Biochemist: The site on our target, an anti-sigma factor antagonist from the Terrabacteria group, is mostly helical and mixes hydrophobic side chains with polar and charged ones. How does a nanobody cover such a surface and repay the cost of displacing its water?

The target is: MAQQMTETSVRPVDNAASVIDILGEITARSEEQLMEAYARASGAETRVVILNFVRLDYMNSGGIGLLVTMLVRANRQKQKLCVYGLNEHYRQIFELTRLDEAIAIYDDEPAAVAGAKAS

The starting nanobody is: QVQLVESGGGMVQPGGSLRLSCAASGFTFSRSMMSWVRRAPGKGPEWVSVILPIFGITSYADSVEGRFTISRDNAKNTLYLQMNSLKPEDTALYYCARFRRRGVYGEIGYWGQGTQVTVSS

Predicted structure:
Amino acid sequence: MAQQMTETSVRPVDNAASVIDILGEITARSEEQLMEAYARASGAETRVVILNFVRLDYMNSGGIGLLVTMLVRANRQKQKLCVYGLNEHYRQIFELTRLDEAIAIYDDEPAAVAGAKAS
Amino acid sequence: QVQLVESGGGMVQPGGSLRLSCAASGFTFSRSMMSWVRRAPGKGPEWVSVILPIFGITSYADSVEGRFTISRDNAKNTLYLQMNSLKPEDTALYYCARFRRRGVYGEIGYWGQGTQVTVSS
């Protein structure tokens, strides 16, 4: 029985960029899985961490708080944090909370990789 | 221009409480992510907490979670930090800061003068 509410995988996609694939939910209960994934994605040469939300089913305010924690950590490491695969509902949440000013939103992985390098 | 004025610090015994305030002006406070940052003696800045402009969304450093509560009053352009169960390790100069893309760490952010919190027996 698949009991994991949050599943993550980490894929290097560039010399300086890694993608965290997120499946299921992001809530306060996701802290361990999400932060361990960030640690694995954040190598010494990593300048960009990309969150893939294509298979995200649900995210609540506790989960958004975890994204803010990750953003703070990425900023301390001189890394950019960006996302792709947000549905319209969560895209609007990013805009209303102003997270879109700190976490760039892209349409897909090629755009995220290209956009992060241009910044 | 941007001004942030912190207050409410002081000396307190371990286990005590303090409430910090930060009066903000010169920017649209109600649309800004805001944060508390502290600097202990001989150490660099440490992020304490962040609050988003809407929906009550907050984030805390592990060392303060469960003990500190960040809040805001957008009508008064004021940020707060309620600090309970204070420990000697919380001794630091506490700064209010506007959280920016690169910003809690000072690259393009603005900090106030800070308010001193001293926890000692």
């Amino acid at each position: 029985m698949a009991q994991q509410m949050t599943e993550t995988s980490v894929r290097p996609v560039d010399n300086a960029a890694s993608v965290i694939d997120i499946l299921g939910e992001i809530t306060a209960r996701s802290e361990e899985q999400l932060m361990e994934a960030y640690a694995r994605a954040s190598g010494a040469e990593t300048r960009v961490v990309i969150l893939n939300f294509v298979r995200l089913d649900y995210m609540n305010s506790g989960g958004i708080g975890l994204l803010v924690t990750m953003l703070v950590r990425a900023n301390r490491q001189k890394q950019k944090l960006c996302v792709y695969g947000l549905n319209e509902h969560y895209r609007q949440i990013f805009e209303l909370t102003r997270l879109d000013e700190a976490i760039a939103i892209y349409d897909d992985e090629p755009a995220a990789v290209a956009g992060a390098k241009a910044s | 221009q941007v001004q942030l004025v912190e207050s409410g610090g002081g000396m307190v015994q371990p286990g005590g409480s303090l409430r910090l305030s930060c009066a903000a002006s010169g920017f649209t406070f109600s649309r800004s992510m805001m944060s508390w940052v502290r600097r202990a003696p001989g150490k660099g800045p440490e992020w304490v907490s962040v609050i988003l402009p809407i929906f009550g969304i907050t984030s805390y450093a592990d060392s303060v979670e469960g003990r500190f509560t960040i809040s805001r009053d957008n009508a008064k352009n004021t940020l707060y930090l309620q600090m309970n169960s204070l420990k000697p390790e919380d001794t630091a100069l506490y700064y209010c800061a506007r959280f920016r893309r690169r910003g809690v760490y000072g690259e393009i952010g603005y900090w106030g003068q800070g308010t001193q919190v001293t926890v000692s027996s």

Structural biologist: Every structure and outcome here is a computational prediction, with no assay behind it. Initially, the nanobody's CDR2 loop lies against target Ile64, Val68 and Thr97, CDR1 meets target Leu99, and CDR3 reaches target Leu71 and Val72. Each step mutates the working design, our best nanobody so far.

Biochemist: Take Arg31Lys/Ile54Asn. Arg31 in CDR1 grazes target Arg98, and Ile54 in CDR2 rests on target Leu96 and Thr97. Does this strengthen or weaken binding?

Structural biologist: It is predicted to weaken it. Lys31 still grazes the same arginine, while Asn54 hydrogen-bonds to the backbone of target Leu96. That bond may not repay the lost packing.

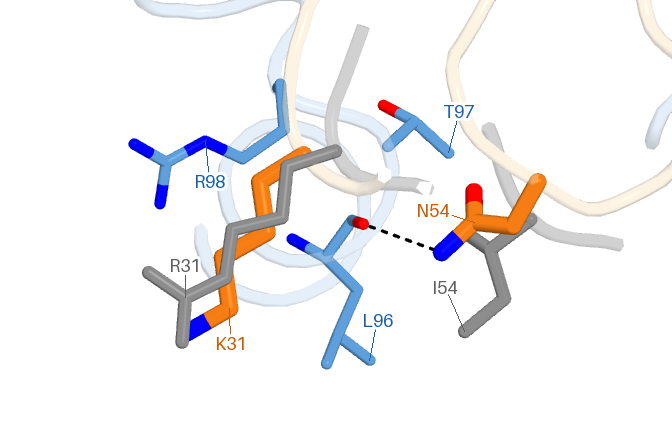
Ile54Asn and Arg31Lys, with old side chains gray and new ones orange, beside target Leu96, Thr97 and Arg98 in blue. These views use one predicted model apiece and draw its polar contacts as dashes; the text follows the consensus of the predictions, so the two can differ.

Biochemist: Ser59 in CDR2 touches target Val68 and hydrogen-bonds to Thr69; Tyr105 in CDR3 lies against target Arg76. Is binding enhanced by Ser59His/Tyr105Thr?

Structural biologist: No, predicted binding is greatly diminished. No reliable pose emerges, so crowding by the bulkier histidine is only a guess.

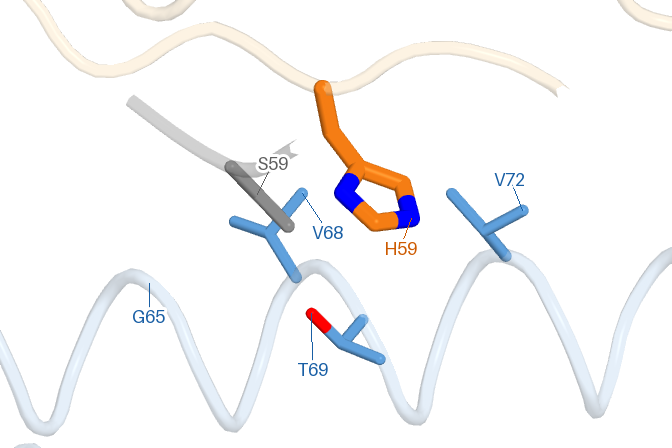
Ser59His beside target Gly65, Val68, Thr69 and Val72.

Biochemist: Met33 in CDR1 contacts target Leu99, and Arg102 in CDR3 brushes target Asn75. Does Met33Glu/Arg102Asp bind more tightly or more loosely?

Structural biologist: Far more loosely, in the prediction. The nanobody cannot be placed confidently, but burying a carboxylate beside leucine would probably be costly.

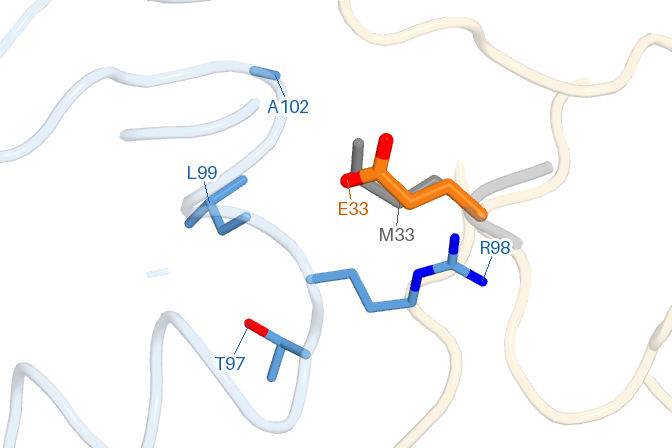
Met33Glu beside target Thr97, Arg98 and Leu99.

Biochemist: Leu52 in CDR2 sits against target Val68, Thr97 and Leu99; Arg100 in CDR3 skims target Asn75. After Leu52Asp/Arg100Glu, does the nanobody attach better?

Structural biologist: No, it is expected to attach far less well, and its placement is uncertain. Aspartate probably suits leucine's largely nonpolar surroundings poorly.

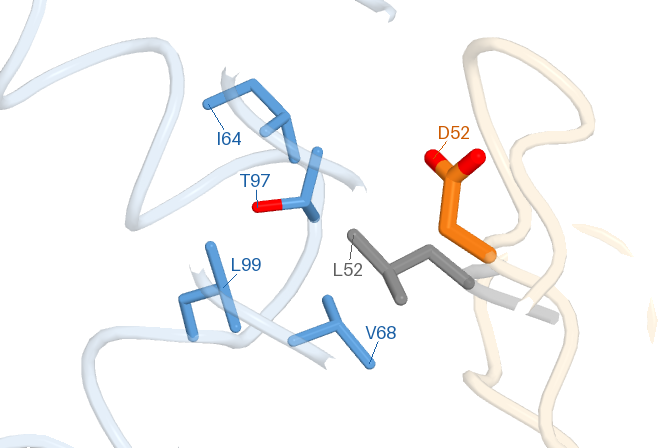
Leu52Asp beside target Val68, Thr97 and Leu99.

Biochemist: Ile57 in CDR2 meets target Ser61 and Ile64, and Tyr105 meets target Arg76. Does Ile57Met/Tyr105Asn strengthen or weaken binding?

Structural biologist: It is predicted to weaken it sharply. Without a trustworthy pose, the contacts cannot say whether the lost branching or the lost ring matters more.

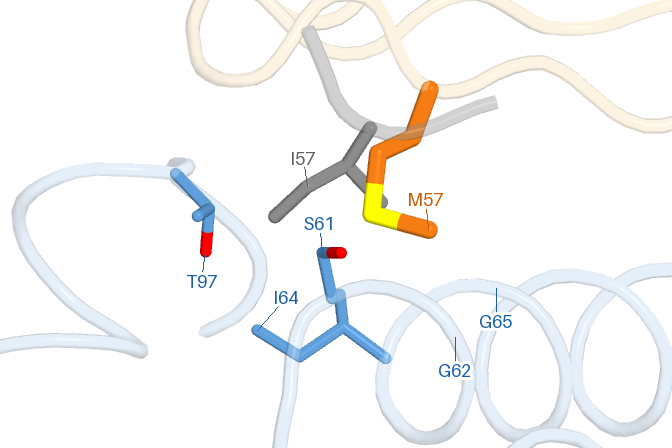
Ile57Met beside target Ser61, Ile64 and Gly65.

Biochemist: Ile54 touches target Leu96 and Thr97, while Arg101 in CDR3 hydrogen-bonds to the backbone of target Glu101. Does Ile54Phe/Arg101Asn enhance binding?

Structural biologist: No, computed binding is diminished. Phe54 packs against target Leu96 alone, and Asn101 hardly reaches the glutamate. Losing a hydrogen bond and a positive charge near that acid may contribute.

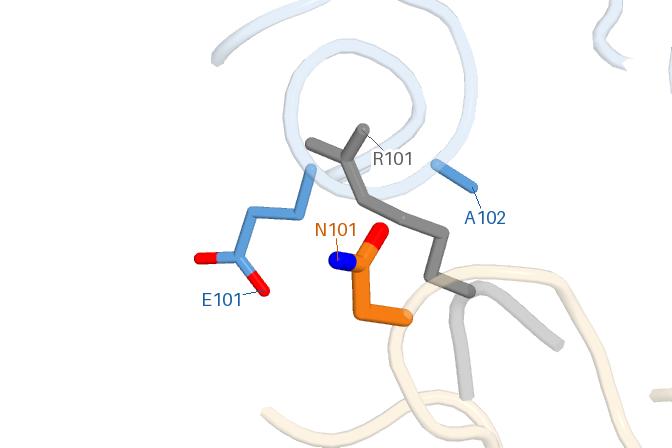
Arg101Asn beside target Glu101 and Ala102.

Biochemist: Ser59Val/Arg102Tyr replaces the serine bonded to target Thr69 and the arginine brushing target Asn75. Is binding tighter or looser?

Structural biologist: It is predicted to be tighter, and this becomes the working design. Val59 fits against target Gly65, Val68 and Thr69, Tyr102 skims target Asn75 and Ser119, and binder Phe55 gains target Ile93. A compact hydrophobic group may serve this helix better than a hydroxyl, though either mutation could be responsible.

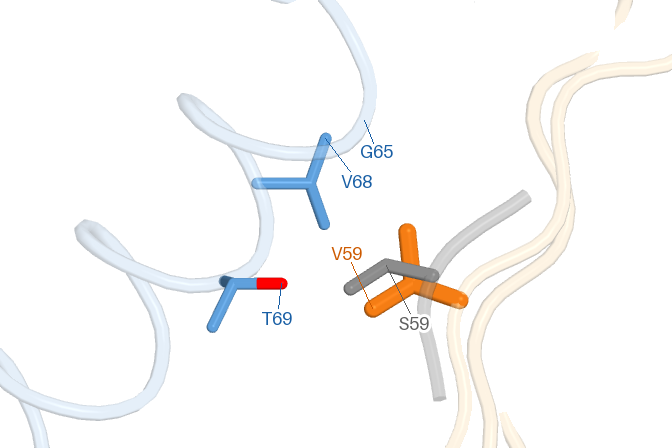
Ser59Val beside target Gly65, Val68 and Thr69.

Biochemist: Leu52 now rests on target Val68 and Thr97, and Ile54 on target Leu96 and Thr97. Does the nanobody attach better after Leu52Asp/Ile54Thr?

Structural biologist: No, modelled attachment is much poorer. Thr54 touches target Leu96 and bonds to its backbone, but Asp52 only grazes target Thr97. Lost hydrophobic cover on target Val68 is a plausible cause.

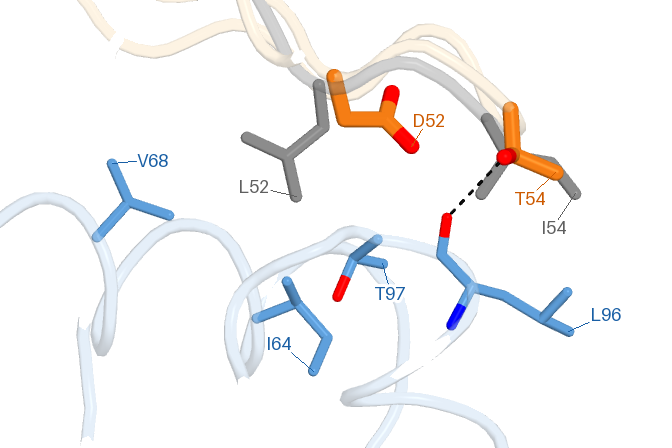
Ile54Thr and Leu52Asp beside target Val68, Leu96 and Thr97.

Biochemist: Ile57Thr/Tyr102Leu changes the residue against target Ser61 and Ile64 and the one skimming target Asn75 and Ser119. Does it strengthen or weaken binding?

Structural biologist: It is predicted to weaken it greatly. Both new side chains make only glancing contacts, and binder Leu52 loses target Val68. Threonine may be too small and polar to keep CDR2 seated.

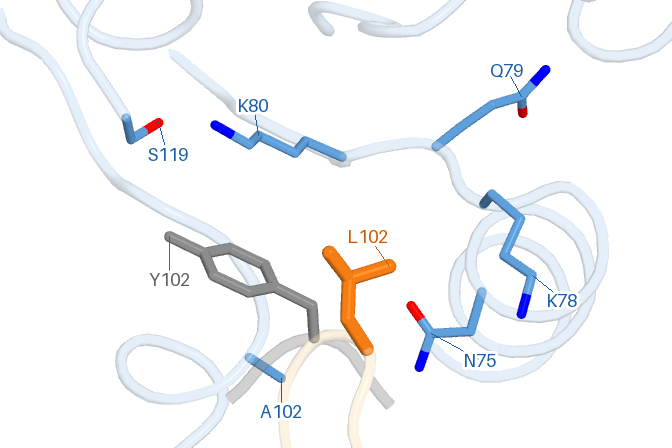
Tyr102Leu beside target Asn75, Lys80 and Ser119.

Biochemist: Met33 currently lies against target Arg98 and Leu99, while Tyr105 just reaches target Asn75 and Arg76. Is binding enhanced by Met33Trp/Tyr105Trp?

Structural biologist: Yes, predicted binding is enhanced, and both mutations are carried forward. Trp33 spans target Val68, Leu71, Arg98 and Leu99 and hydrogen-bonds to the backbone of target Thr97. Trp105 covers target Val72. Backbone hydrogen bonds also join binder Arg31 to target Arg98 and binder Tyr102 to target Glu101, although binder Pro53 loses target Thr97 and binder Phe99 loses target Leu71. An indole offers a broad nonpolar face plus a hydrogen-bond donor, which probably suits this mixed surface, but neither tryptophan can take sole credit.

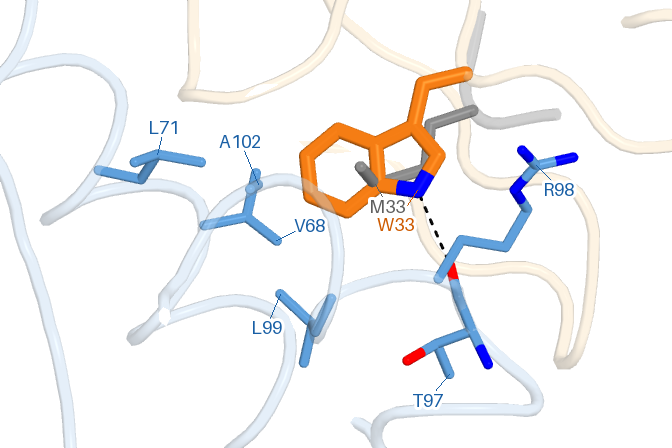
Met33Trp beside target Val68, Leu71, Thr97, Arg98 and Leu99.

Biochemist: Trp33Val/Ile54Leu replaces that wide-reaching indole and an isoleucine now resting on target Thr97. Does it bind more tightly or more loosely?

Structural biologist: Much more loosely, as modelled. The pose shifts, Val33 scarcely reaches target Thr97 and Arg98, and Leu54 meets target Leu96. The backbone bonds of binder Arg31 and Tyr102 disappear. Valine probably cannot fill the indole's space.

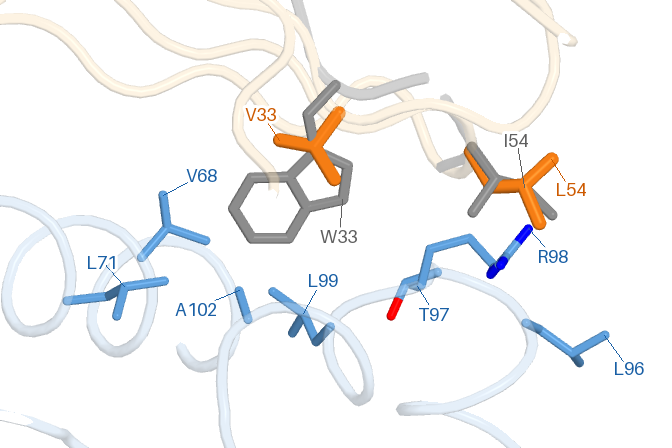
Trp33Val and Ile54Leu beside target Val68, Leu71, Leu96 and Thr97.

Biochemist: Leu52 touches target Val68, and Ile57 touches target Ser61 and Ile64. After Leu52Ile/Ile57Leu, is attachment better?

Structural biologist: No, it is predicted to be far worse, with no dependable pose. These residues are isomers, which suggests that CDR2 needs a particular shape as well as hydrophobicity.

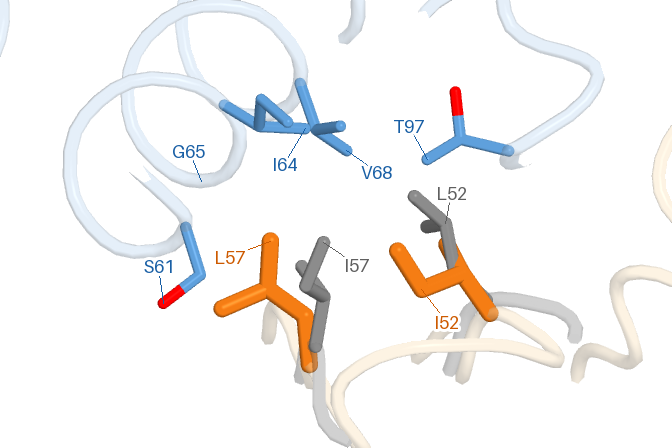
Ile57Leu and Leu52Ile beside target Ser61, Ile64 and Val68.

Biochemist: Trp33 bridges target Val68 and Leu99, and the backbone of Gly103 in CDR3 bonds to target Asn75. Does Trp33Ser/Gly103Tyr strengthen or weaken binding?

Structural biologist: It is predicted to weaken it severely. In a shifted pose, Ser33 keeps the bond to target Thr97, and Tyr103 meets target Lys80. The bond apparently cannot replace the indole's packing, though losing glycine may also strain CDR3.

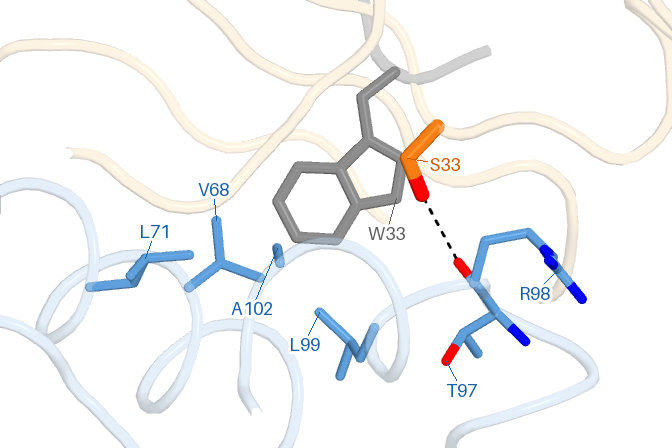
Trp33Ser beside target Val68, Leu71, Thr97 and Leu99.

Biochemist: Phe55 in CDR2 covers target Ile93 and Thr97, and Ile57 covers target Ser61 and Ile64. Does Phe55Tyr/Ile57Thr enhance binding?

Structural biologist: No, computed binding falls steeply. Tyr55 retains only target Thr97, and Thr57 only target Ile64. Hydroxyls may be poorly accommodated near the target's isoleucines.

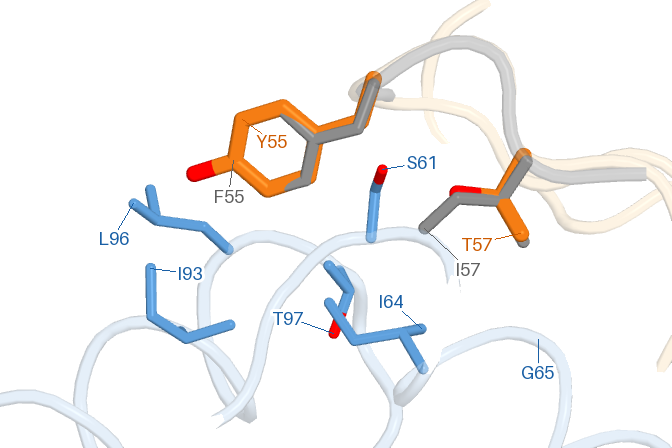
Phe55Tyr and Ile57Thr beside target Ser61, Ile64, Ile93 and Thr97.

Biochemist: Trp33Asn/Tyr102Trp changes the indole between target Val68 and Leu99 and the tyrosine whose backbone pairs with target Glu101. Is binding tighter or looser?

Structural biologist: Far looser, by prediction. The nanobody shifts, Asn33 bonds to the backbone of target Arg98, and Trp102 lies against target Asn75, Lys78, Gln79 and Lys80. Those polar neighbours seem a poor exchange for the hydrophobic ones lost at binder position 33.

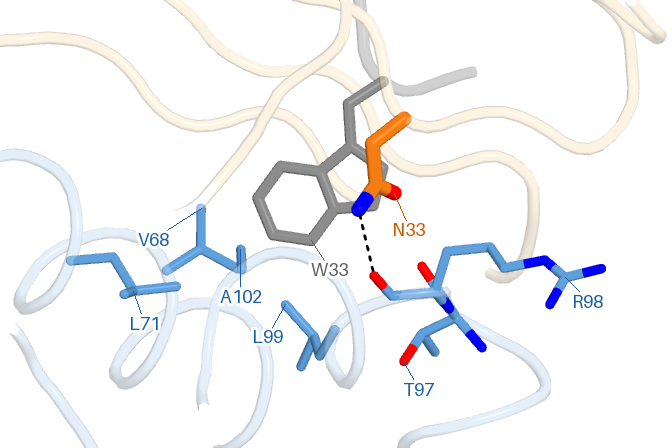
Trp33Asn beside target Val68, Leu71, Arg98 and Leu99.

Biochemist: Arg31 lies against target Arg98 and bonds to it through the backbone, despite their like charges. Phe55 covers target Ile93 and Thr97. Does Arg31Gln/Phe55His attach better?

Structural biologist: No, it is expected to attach much less well. Gln31 hydrogen-bonds to target Arg98, but His55 merely brushes target Thr97. Lost phenyl packing probably outweighs any relief from repulsion.

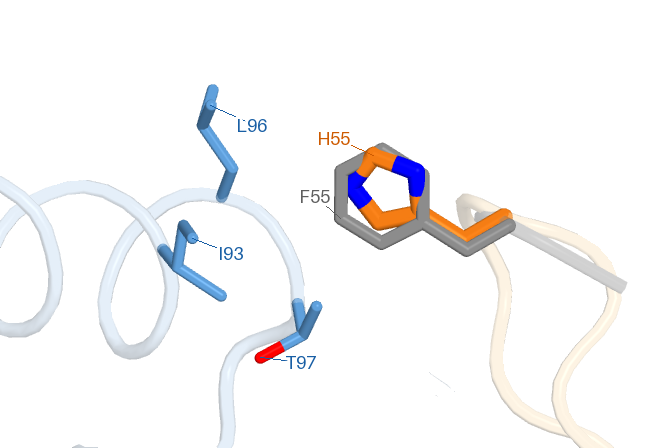
Phe55His beside target Ile93, Leu96 and Thr97.

Biochemist: Arg31Leu/Ile57Glu replaces that same arginine and the isoleucine on target Ser61 and Ile64. Does it strengthen or weaken binding?

Structural biologist: It is predicted to weaken it drastically. There is no credible pose to inspect, but pressing a charge against target Ile64 is likely unfavorable.

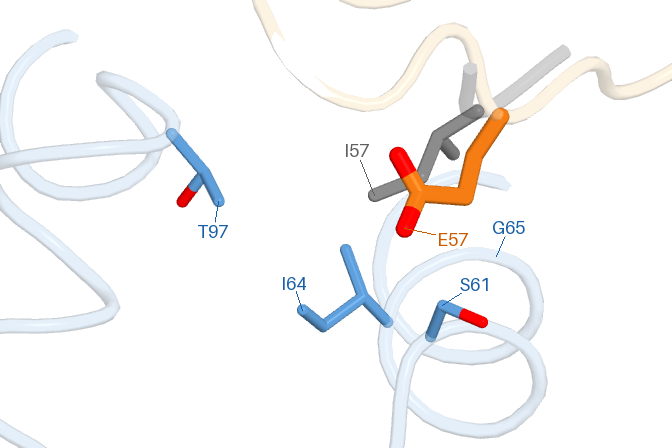
Ile57Glu beside target Ser61, Ile64 and Gly65.

Biochemist: With Leu52 on target Val68 and Tyr102 backbone-paired to target Glu101, is binding enhanced by Leu52Asp/Tyr102Phe?

Structural biologist: No, predicted binding is greatly diminished, and the pose is unresolved. Phenylalanine could make the same backbone bond, so suspicion falls on aspartate, which fares badly with different partner mutations.

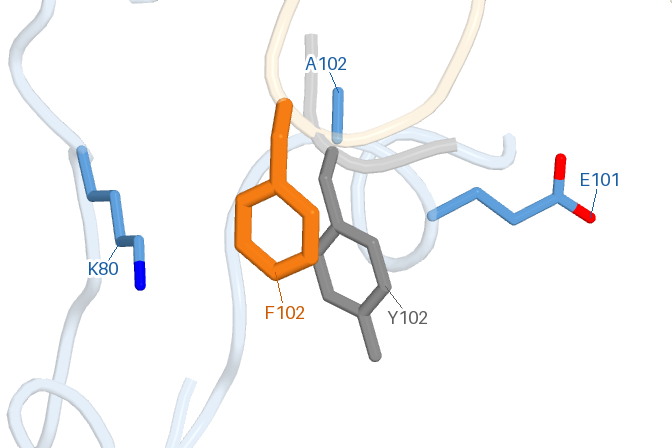
Tyr102Phe beside target Lys80, Glu101 and Ala102.

Biochemist: Ile54 contacts target Thr97, and Trp105 covers target Val72. Does Ile54Tyr/Trp105Tyr bind more tightly or more loosely?

Structural biologist: More loosely, as computed. Tyr54 meets target Leu96, while Tyr105 lies against and hydrogen-bonds to target Arg76. Binder Val104 takes up target Val72, but binder Tyr102 loses its backbone bond. The rearranged CDR3 may fit less well.

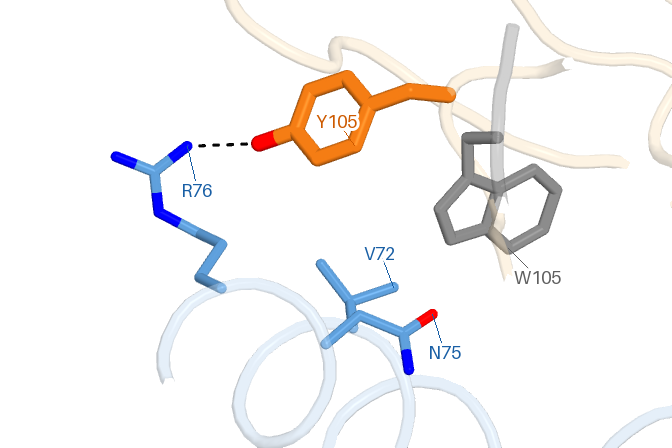
Trp105Tyr beside target Val72, Asn75 and Arg76.

Biochemist: Which design is best overall?

Structural biologist: The one carrying Met33Trp/Ser59Val/Arg102Tyr/Tyr105Trp. It is predicted to bind better than the start, with moderate confidence in its interface.

Its sequence is: QVQLVESGGGMVQPGGSLRLSCAASGFTFSRSWMSWVRRAPGKGPEWVSVILPIFGITVYADSVEGRFTISRDNAKNTLYLQMNSLKPEDTALYYCARFRRYGVWGEIGYWGQGTQVTVSS

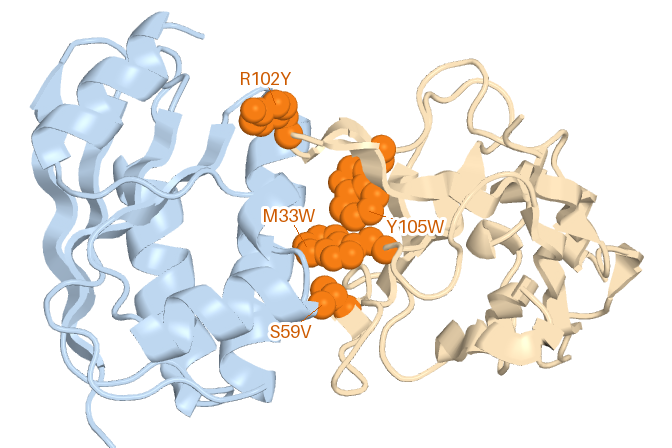
The final complex, with the target pale blue, the binder pale orange and side chains that differ from the start as orange spheres.

Biochemist: So what does this target want from a binder?

Structural biologist: The predictions favor closely fitted hydrophobic packing, supported by backbone hydrogen bonds. That means tryptophan at binder position 33, spanning target Val68, Leu71 and Leu99, another at 105 over target Val72, and a compact valine at 59 against the helix. In CDR2, they favor keeping Leu52 on target Val68, Ile54 on target Thr97, Phe55 on target Ile93 and Ile57 on target Ile64. Binder residues 31, 102 and 103 supply the backbone bonds.

They disfavor small residues at binder position 33, acids at 33, 52 or 57, and more polar replacements for CDR2's hydrophobic residues. Even exchanging leucine and isoleucine there is risky. Since the mutations all come in pairs, each preference for a single position remains an inference.